Scientist: The starting design is a nanobody against a maleylpyruvate isomerase family mycothiol-dependent enzyme from Actinomycetota.

The target, possibly a single domain, is: MSNLSHVEYIDSFTADAAAIRDVFANAGPELPVPATPEWDLGRLVKHIGTVFVWGSGVVEQRPERVDPRSLDIGLPQERDDYGDWLVQKAGEAAAVMAEADPTDNCWSWGADSHALFWSRRLAHEISVHRWDVQSAVGSPEPINAALACDGLDEILENLAFRPDTDIRGVGERLHLHATDCEGEWLITVGVEGVEFKHEHDKGDVAARATASDLLLLILGRVVPSSIEIFGDVDQIDKWQERLKF

The nanobody is: QVQLQESGGGLVQAGGSLRLSCAASGHTDFLGAMGWFRQAPGKEREFVGAILFLRASTSYADSVKDRFTISRDNAKNTVYLEMNNLKPEDTAVYYCAAALVDEGYYFREGLYAYWGQGTQVTVSS

Co-folded model of the target and the binder:
Amino acid sequence: MSNLSHVEYIDSFTADAAAIRDVFANAGPELPVPATPEWDLGRLVKHIGTVFVWGSGVVEQRPERVDPRSLDIGLPQERDDYGDWLVQKAGEAAAVMAEADPTDNCWSWGADSHALFWSRRLAHEISVHRWDVQSAVGSPEPINAALACDGLDEILENLAFRPDTDIRGVGERLHLHATDCEGEWLITVGVEGVEFKHEHDKGDVAARATASDLLLLILGRVVPSSIEIFGDVDQIDKWQERLKF
Amino acid sequence: QVQLQESGGGLVQAGGSLRLSCAASGHTDFLGAMGWFRQAPGKEREFVGAILFLRASTSYADSVKDRFTISRDNAKNTVYLEMNNLKPEDTAVYYCAAALVDEGYYFREGLYAYWGQGTQVTVSS
């Protein structure tokens, strides 16, 4: 279940689009982005805007699954225009999302088959990339604690919903403890896939950090040596090797 | 509108190598990942490996880890499966599949919207 409202997700992805555009305006499309090492900033911004066009189209055409041929990303000819283009696509997505009742039936690839899935998905997609972009030019702002906790929930909910994932183990247990919100996750990687509970319990390994750092750890942006790890640290390395977010 | 075309299958002796290719064409702007699945006779189709376009992250089934490598031609929507040290149990029809953007966190068969026709790989002892 989502921890934020539909409107909060819309506000979040709108703000993050502007934050990325601000970096883009100063650094330009050729800035290398370490988190996406084969893509420069322009290519990453194209990706984010494409996801916005996709999610917007899915909600607009609900409950039907969208045919990608019906969508046009409207990419400008000049890469220097990609920053403003991203803000435009976020604004268009915000308008579509604002007209939708978040409880409307809506196709999705994840656990939630309602329009709320897409405002939530767009907020999380861009929040991590806002961090990636800011990291490329200096010190990134943390992801908001409530949003980061919700991001961990979203990932785990979708992994658990899709039991035929290639993420399998032998019952390894990972405990995540957020220091700046109520978030606790006990994650089990078994032969049938991923399960989780919101419980305070010792796993084979535990990670303790801000919600932002825990989310970024799971997404492979934060290395285990930069946060507080208890227990079998090799389990974290093994987890990251198999969970290639 | 998205078409996936596998190539490179064939007969190879155990211990040998083979390289499969999969070219995506058509309306590809919205693709976010491509992967390989295989189906041996009388068995269910199983995951082999995938590459997520965003970070070029790769994931592999345990049975092929360290023997198979997936790579992508960044200039094209083409991925490759390099198969080394092939074993008779690798004999299968190999399918290319493609997932849409923002679905690349999850390497599940149901995630992949597009599928190729398959190419036969036969490993003789």

How does it sit?

Colleague: The structures and binding effects, however plausible, are all computed rather than measured. Numbering is sequential along each chain. In CDR1, F30 lies against target T50, W54 and I73. In CDR2, L54 meets target T36 and W39, while CDR3 stretches across target W54, W109, R121 and L159.

Scientist: The first round tries F53→L and R55→P. F53 grazes target W39, and R55 hydrogen-bonds to the target backbone at A35 and L219. What happens?

Colleague: The pair is strongly disfavored by the calculation, so the parent, our best design so far, stays. No reliable pose emerges, leaving no contacts to explain why.

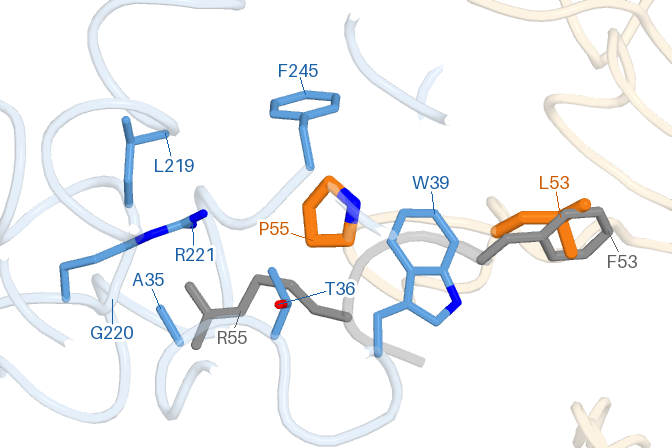
Binder F53→L and R55→P are shown near target A35, W39 and L219, with old side chains gray, new ones orange and target residues blue. These views use one predicted model apiece and draw its polar contacts as dashes; the text follows the consensus of the predictions, so the two can differ.

Scientist: What about L52→W and L54→M? L52 brushes target K244, and L54 touches target T36, W39, H47 and H129.

Colleague: This underperforms in silico. W52 rests against K244, but M54 loses H47, so branched leucine may fit that spot better.

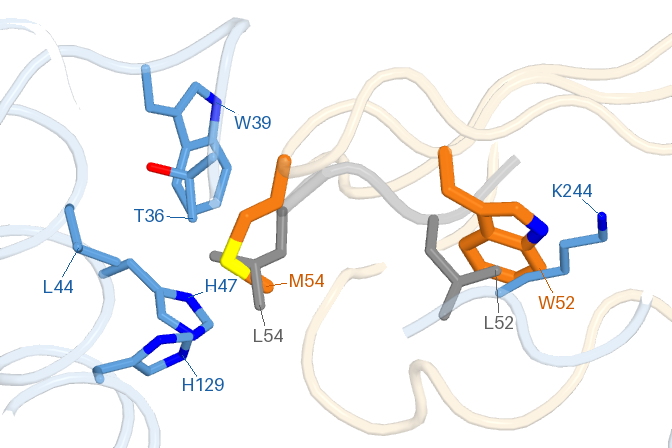
Binder L52→W and L54→M appear with target W39, H47 and K244.

Scientist: And R55→D with F107→S? R55 lies near target R221, and F107 skims target D166.

Colleague: They are expected to reduce affinity sharply. An acid near R221 sounds attractive, but without a trustworthy pose the cause stays unclear.

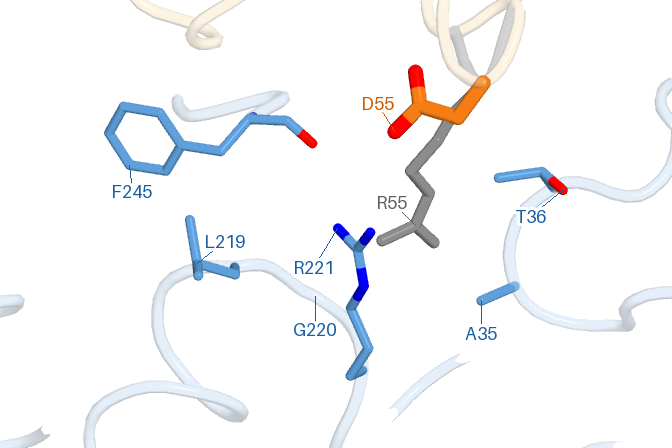
Binder R55→D is overlaid on the parent's pose near target A35 and R221.

Scientist: Take S57→R and Y105→F, where the old residues touch target K244 and F245, respectively.

Colleague: The prediction hardly moves, and the parent stays. R57 still meets K244, while F105 trades F245 for target W109 and N158, perhaps an even exchange.

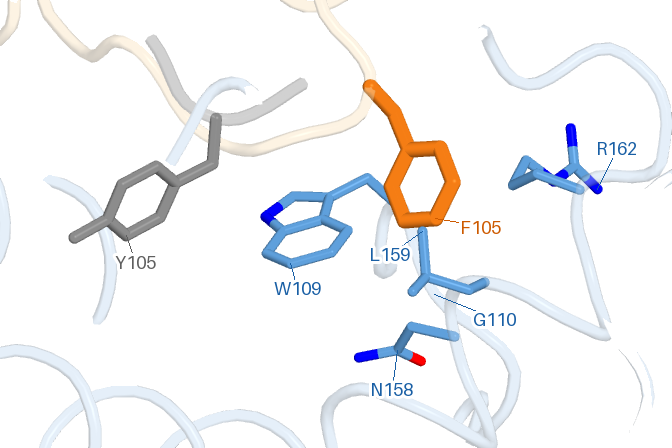
Binder Y105→F is shown near target W109 and N158, with the parent overlaid on the new pose.

Scientist: Suppose Y105→F comes with L111→I instead. Y105 touches target F245, and L111 grazes target W109 and R162.

Colleague: That is favored by the calculation and becomes the parent. F105 nestles among target W109, I155, N158, L159 and F245, and I111 also rests on W109. This largely hydrophobic patch plausibly suits a ring without a hydroxyl, though neither replacement is tested alone.

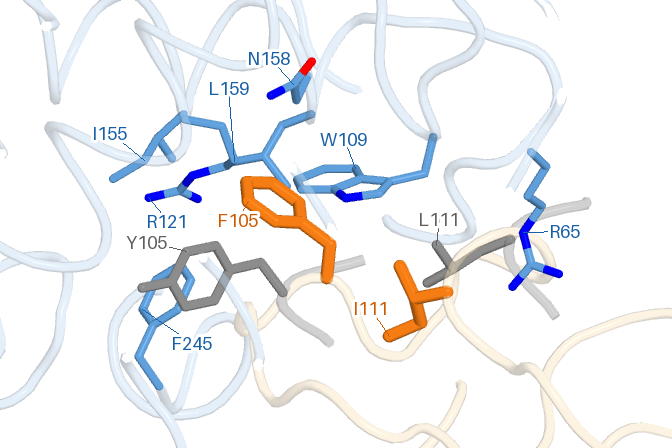
Binder Y105→F and L111→I appear with target W109, I155, L159 and F245.

Scientist: How about F53→H and L100→A? F53 now leans on target W39, and L100 on target P68.

Colleague: The variant underperforms the parent in silico. Both contacts persist, but backbone hydrogen bonds from binder L31 to target R43 and from binder L54 to target E38 disappear. Smaller side chains may support the loops less well.

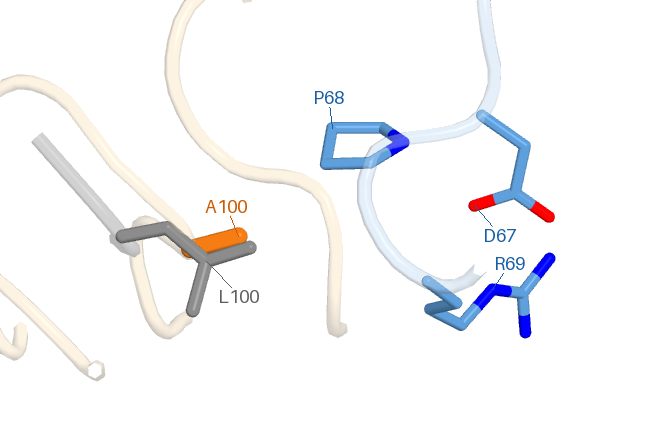
Binder L100→A is drawn beside target P68.

Scientist: Next come G32→M and E103→W. G32 brushes target W39, and E103 touches target W109 and forms a salt bridge with target R121.

Colleague: Together they are expected to reduce affinity. M32 reaches target H47 and W103 adds hydrophobic contacts, but losing the salt bridge and those same backbone bonds may outweigh the gains.

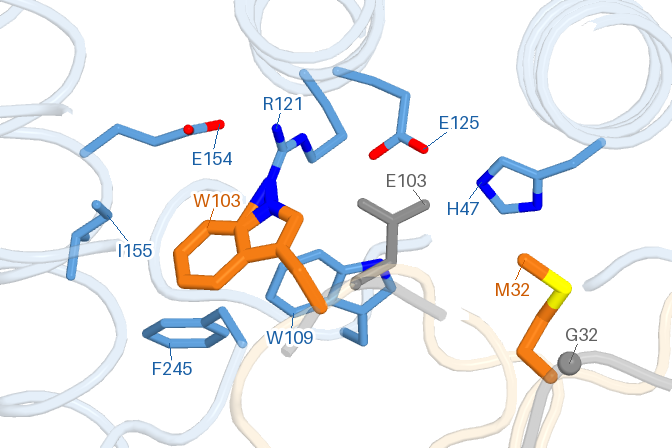
Binder G32→M and E103→W appear with target H47, W109 and R121.

Scientist: What of E103→D with A113→L? E103 pairs with target R121 near target E125, while A113 only skims target R65.

Colleague: This outperforms the parent in silico, and both replacements carry forward. D103 keeps the bridge, still near E125, and L113 covers target W54 and P68. The added hydrophobic contact is a likely contributor, though the shorter acid could also help.

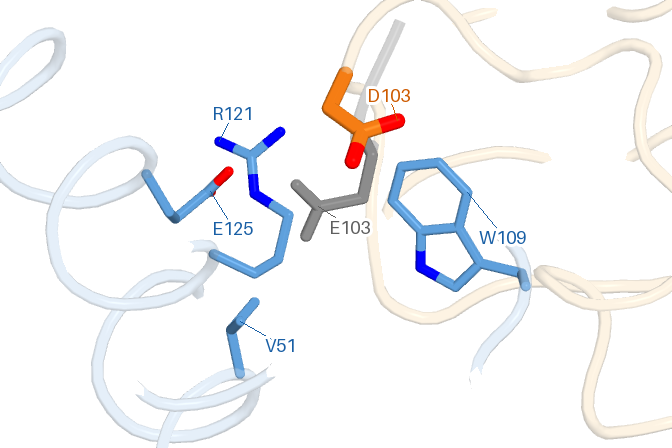
Binder E103→D is shown beside target R121 and E125.

Scientist: And F30→I alone? The ring currently contacts target K46, T50, I73 and L75.

Colleague: It is expected to enhance affinity and joins the parent. I30 keeps only I73, but binder L54 regains its backbone bond with target E38. Perhaps the smaller residue lets the loops settle better.

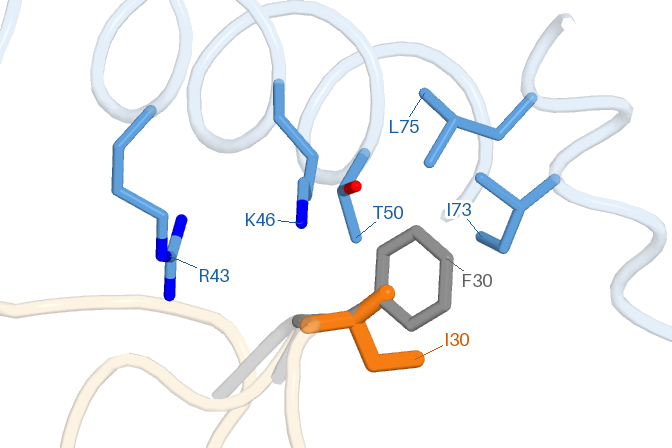
Binder F30→I appears with target K46, T50, I73 and L75.

Scientist: Consider S59→T and D102→G. S59 grazes target R242 and K244, and D102 grazes target H47.

Colleague: The calculation sees little difference, so neither is kept. Both positions remain marginal contacts. Binder D103 loses its bridge to target R121, suggesting that the bridge is dispensable or offset by gains elsewhere.

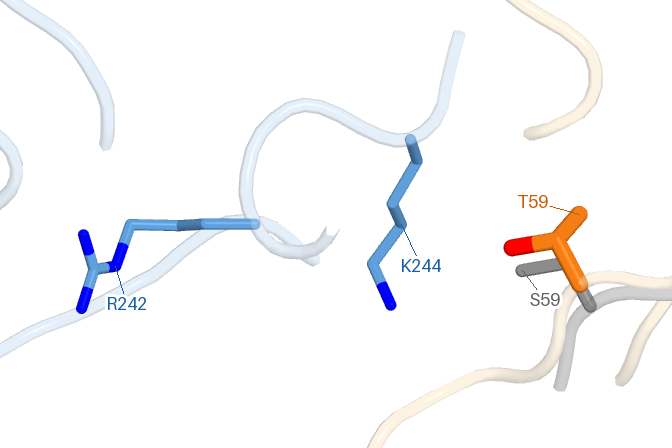
Binder S59→T is drawn near target R242 and K244.

Scientist: What about G32→R and R108→S? G32 brushes target W39, while R108 lies on target W109 and hydrogen-bonds to the backbone there and at target N158.

Colleague: They underperform badly in silico. R32 forms a salt bridge with target E125 and S108 bonds to target R162, yet R108's backbone bonds are gone. That loss, or crowding at position 32, could be responsible.

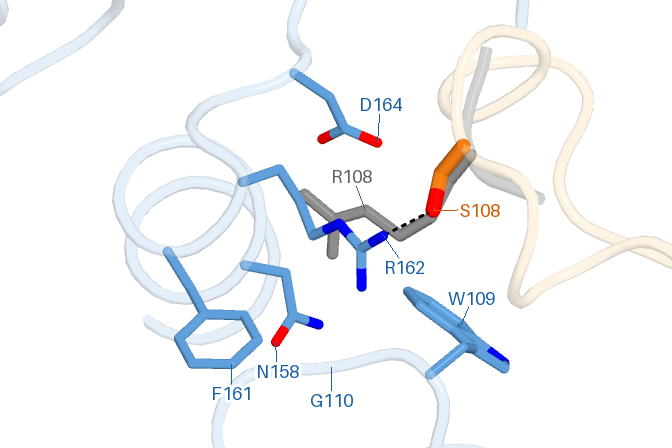
Binder R108→S appears with target W109, N158 and R162.

Scientist: How does F53→V fare, given the ring's contact with target W39?

Colleague: It is heavily disfavored by the calculation. V53 still touches W39, but binder R55 loses its bond to target A35, and binder I30 leaves target I73. The ring probably braces the surrounding loops.

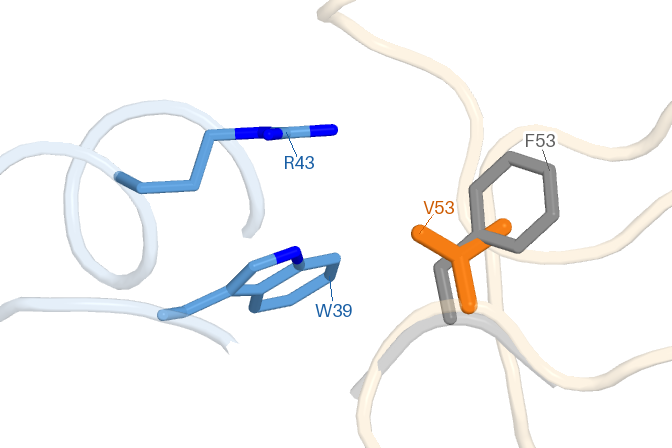
Binder F53→V is shown beside target W39 and R43.

Scientist: This round pairs F105→P with L113→M. F105 occupies the patch around target L159, and L113 covers target W54 and P68.

Colleague: Predicted affinity falls. M113 keeps both contacts, whereas P105 loses target I155, N158 and L159, making the missing ring the likelier cause.

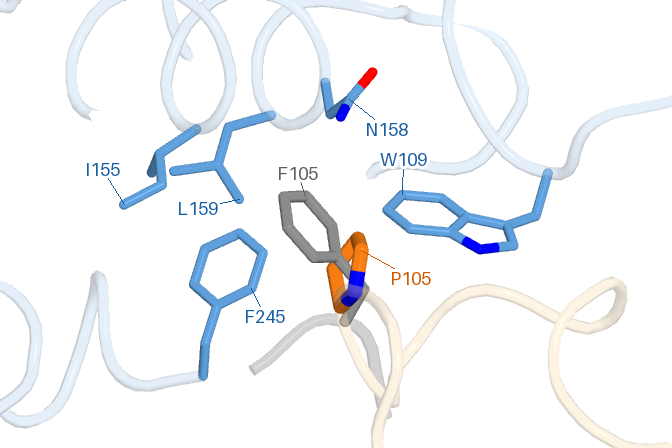
Binder F105→P appears with target W109, I155, L159 and F245.

Scientist: And T58→H with Y106→F? T58 skims target K244, while Y106 touches target L243 and K244 and bonds to the backbone of target R242.

Colleague: They come out about level in silico, and the parent stays. F106 retains only K244, to which H58 adds a backbone hydrogen bond, possibly compensating.

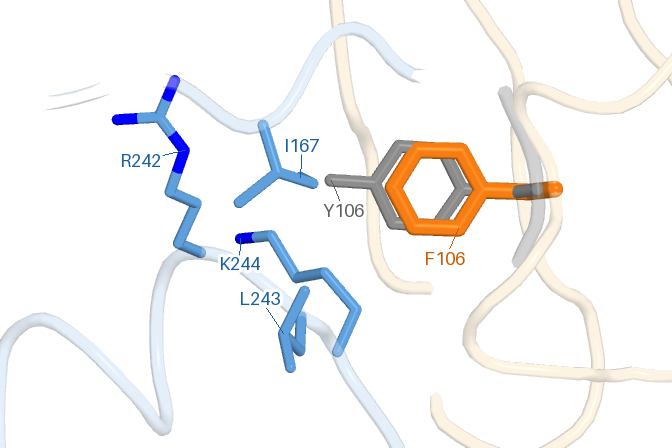
Binder Y106→F is drawn with target R242, L243 and K244.

Scientist: What does R55→L do? The arginine bonds to target A35, touches target P37 and lies near target R221.

Colleague: Expected affinity is essentially unchanged, so R55 remains. L55 keeps P37, and relief from charge repulsion may balance the lost hydrogen bond.

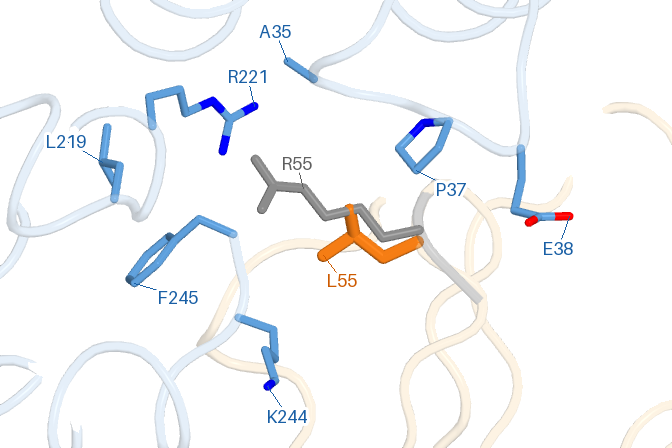
Binder R55→L appears with target A35, P37 and R221.

Scientist: Take A56→G and L113→D. A56 rests on target E38, and L113 on target W54 and P68.

Colleague: The calculation strongly disfavors them. The pose shifts, G56 scarcely reaches E38, and D113 leaves W54 while pairing with target R65. A charge probably suits that hydrophobic surface poorly, and glycine may loosen CDR2.

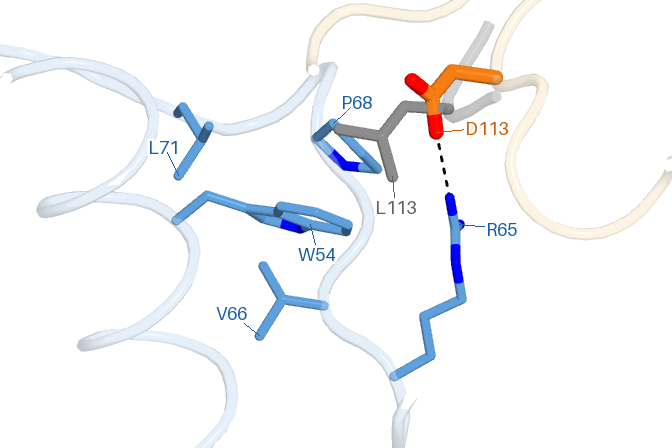
Binder L113→D is shown with target W54, R65 and P68.

Scientist: How about L100→I? L100 touches target T50 and W54, and its backbone bonds to target H47.

Colleague: It roughly ties in silico and is not kept. I100 preserves those contacts and adds target V51, so either isomer seems to fit.

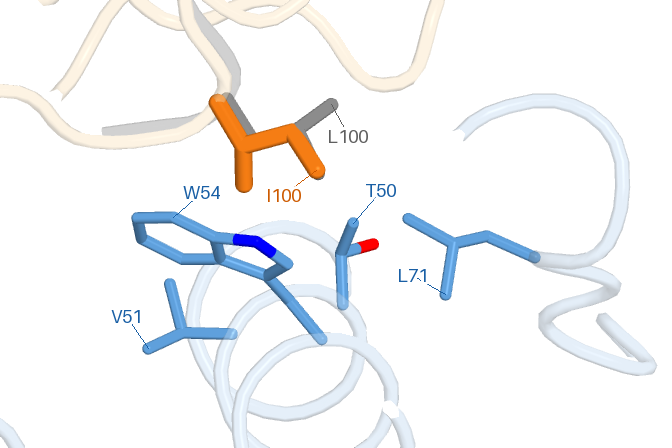
Binder L100→I appears with target T50, V51 and W54.

Scientist: Which design comes out best?

Colleague: The one carrying F30→I, E103→D, Y105→F, L111→I and A113→L. It far outperforms the start in silico, with a confidently predicted interface.

Its sequence is: QVQLQESGGGLVQAGGSLRLSCAASGHTDILGAMGWFRQAPGKEREFVGAILFLRASTSYADSVKDRFTISRDNAKNTVYLEMNNLKPEDTAVYYCAAALVDDGFYFREGIYLYWGQGTQVTVSS

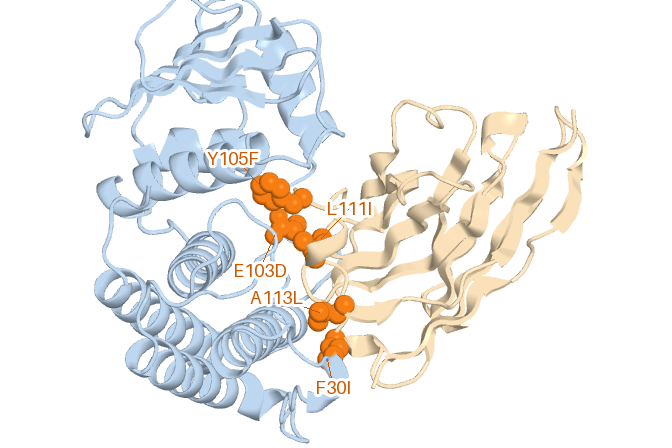
The whole final complex shows the target pale blue, the binder pale orange and side chains changed from the start as orange spheres.

Scientist: So what does this target want from a binder?

Colleague: The predictions favor a hydrophobic CDR3 face: phenylalanine at 105 among target W109, L159 and F245, isoleucine at 111 on W109, and aliphatic residues at 100, 101 and 113 around target W54. Alongside these, an acid at 103 meets target R121, and arginine at 108 bonds to the target backbone. Much of that evidence comes from paired replacements. The clearest individual preferences are isoleucine over phenylalanine at 30, and phenylalanine over valine at 53, beside target W39.

Binder position 55 tolerates leucine, and 106 seems to manage without its hydroxyl. The predictions lean against bulk at 32, shrinking 53 or 105, and an acid at 113, even when a new salt bridge appears.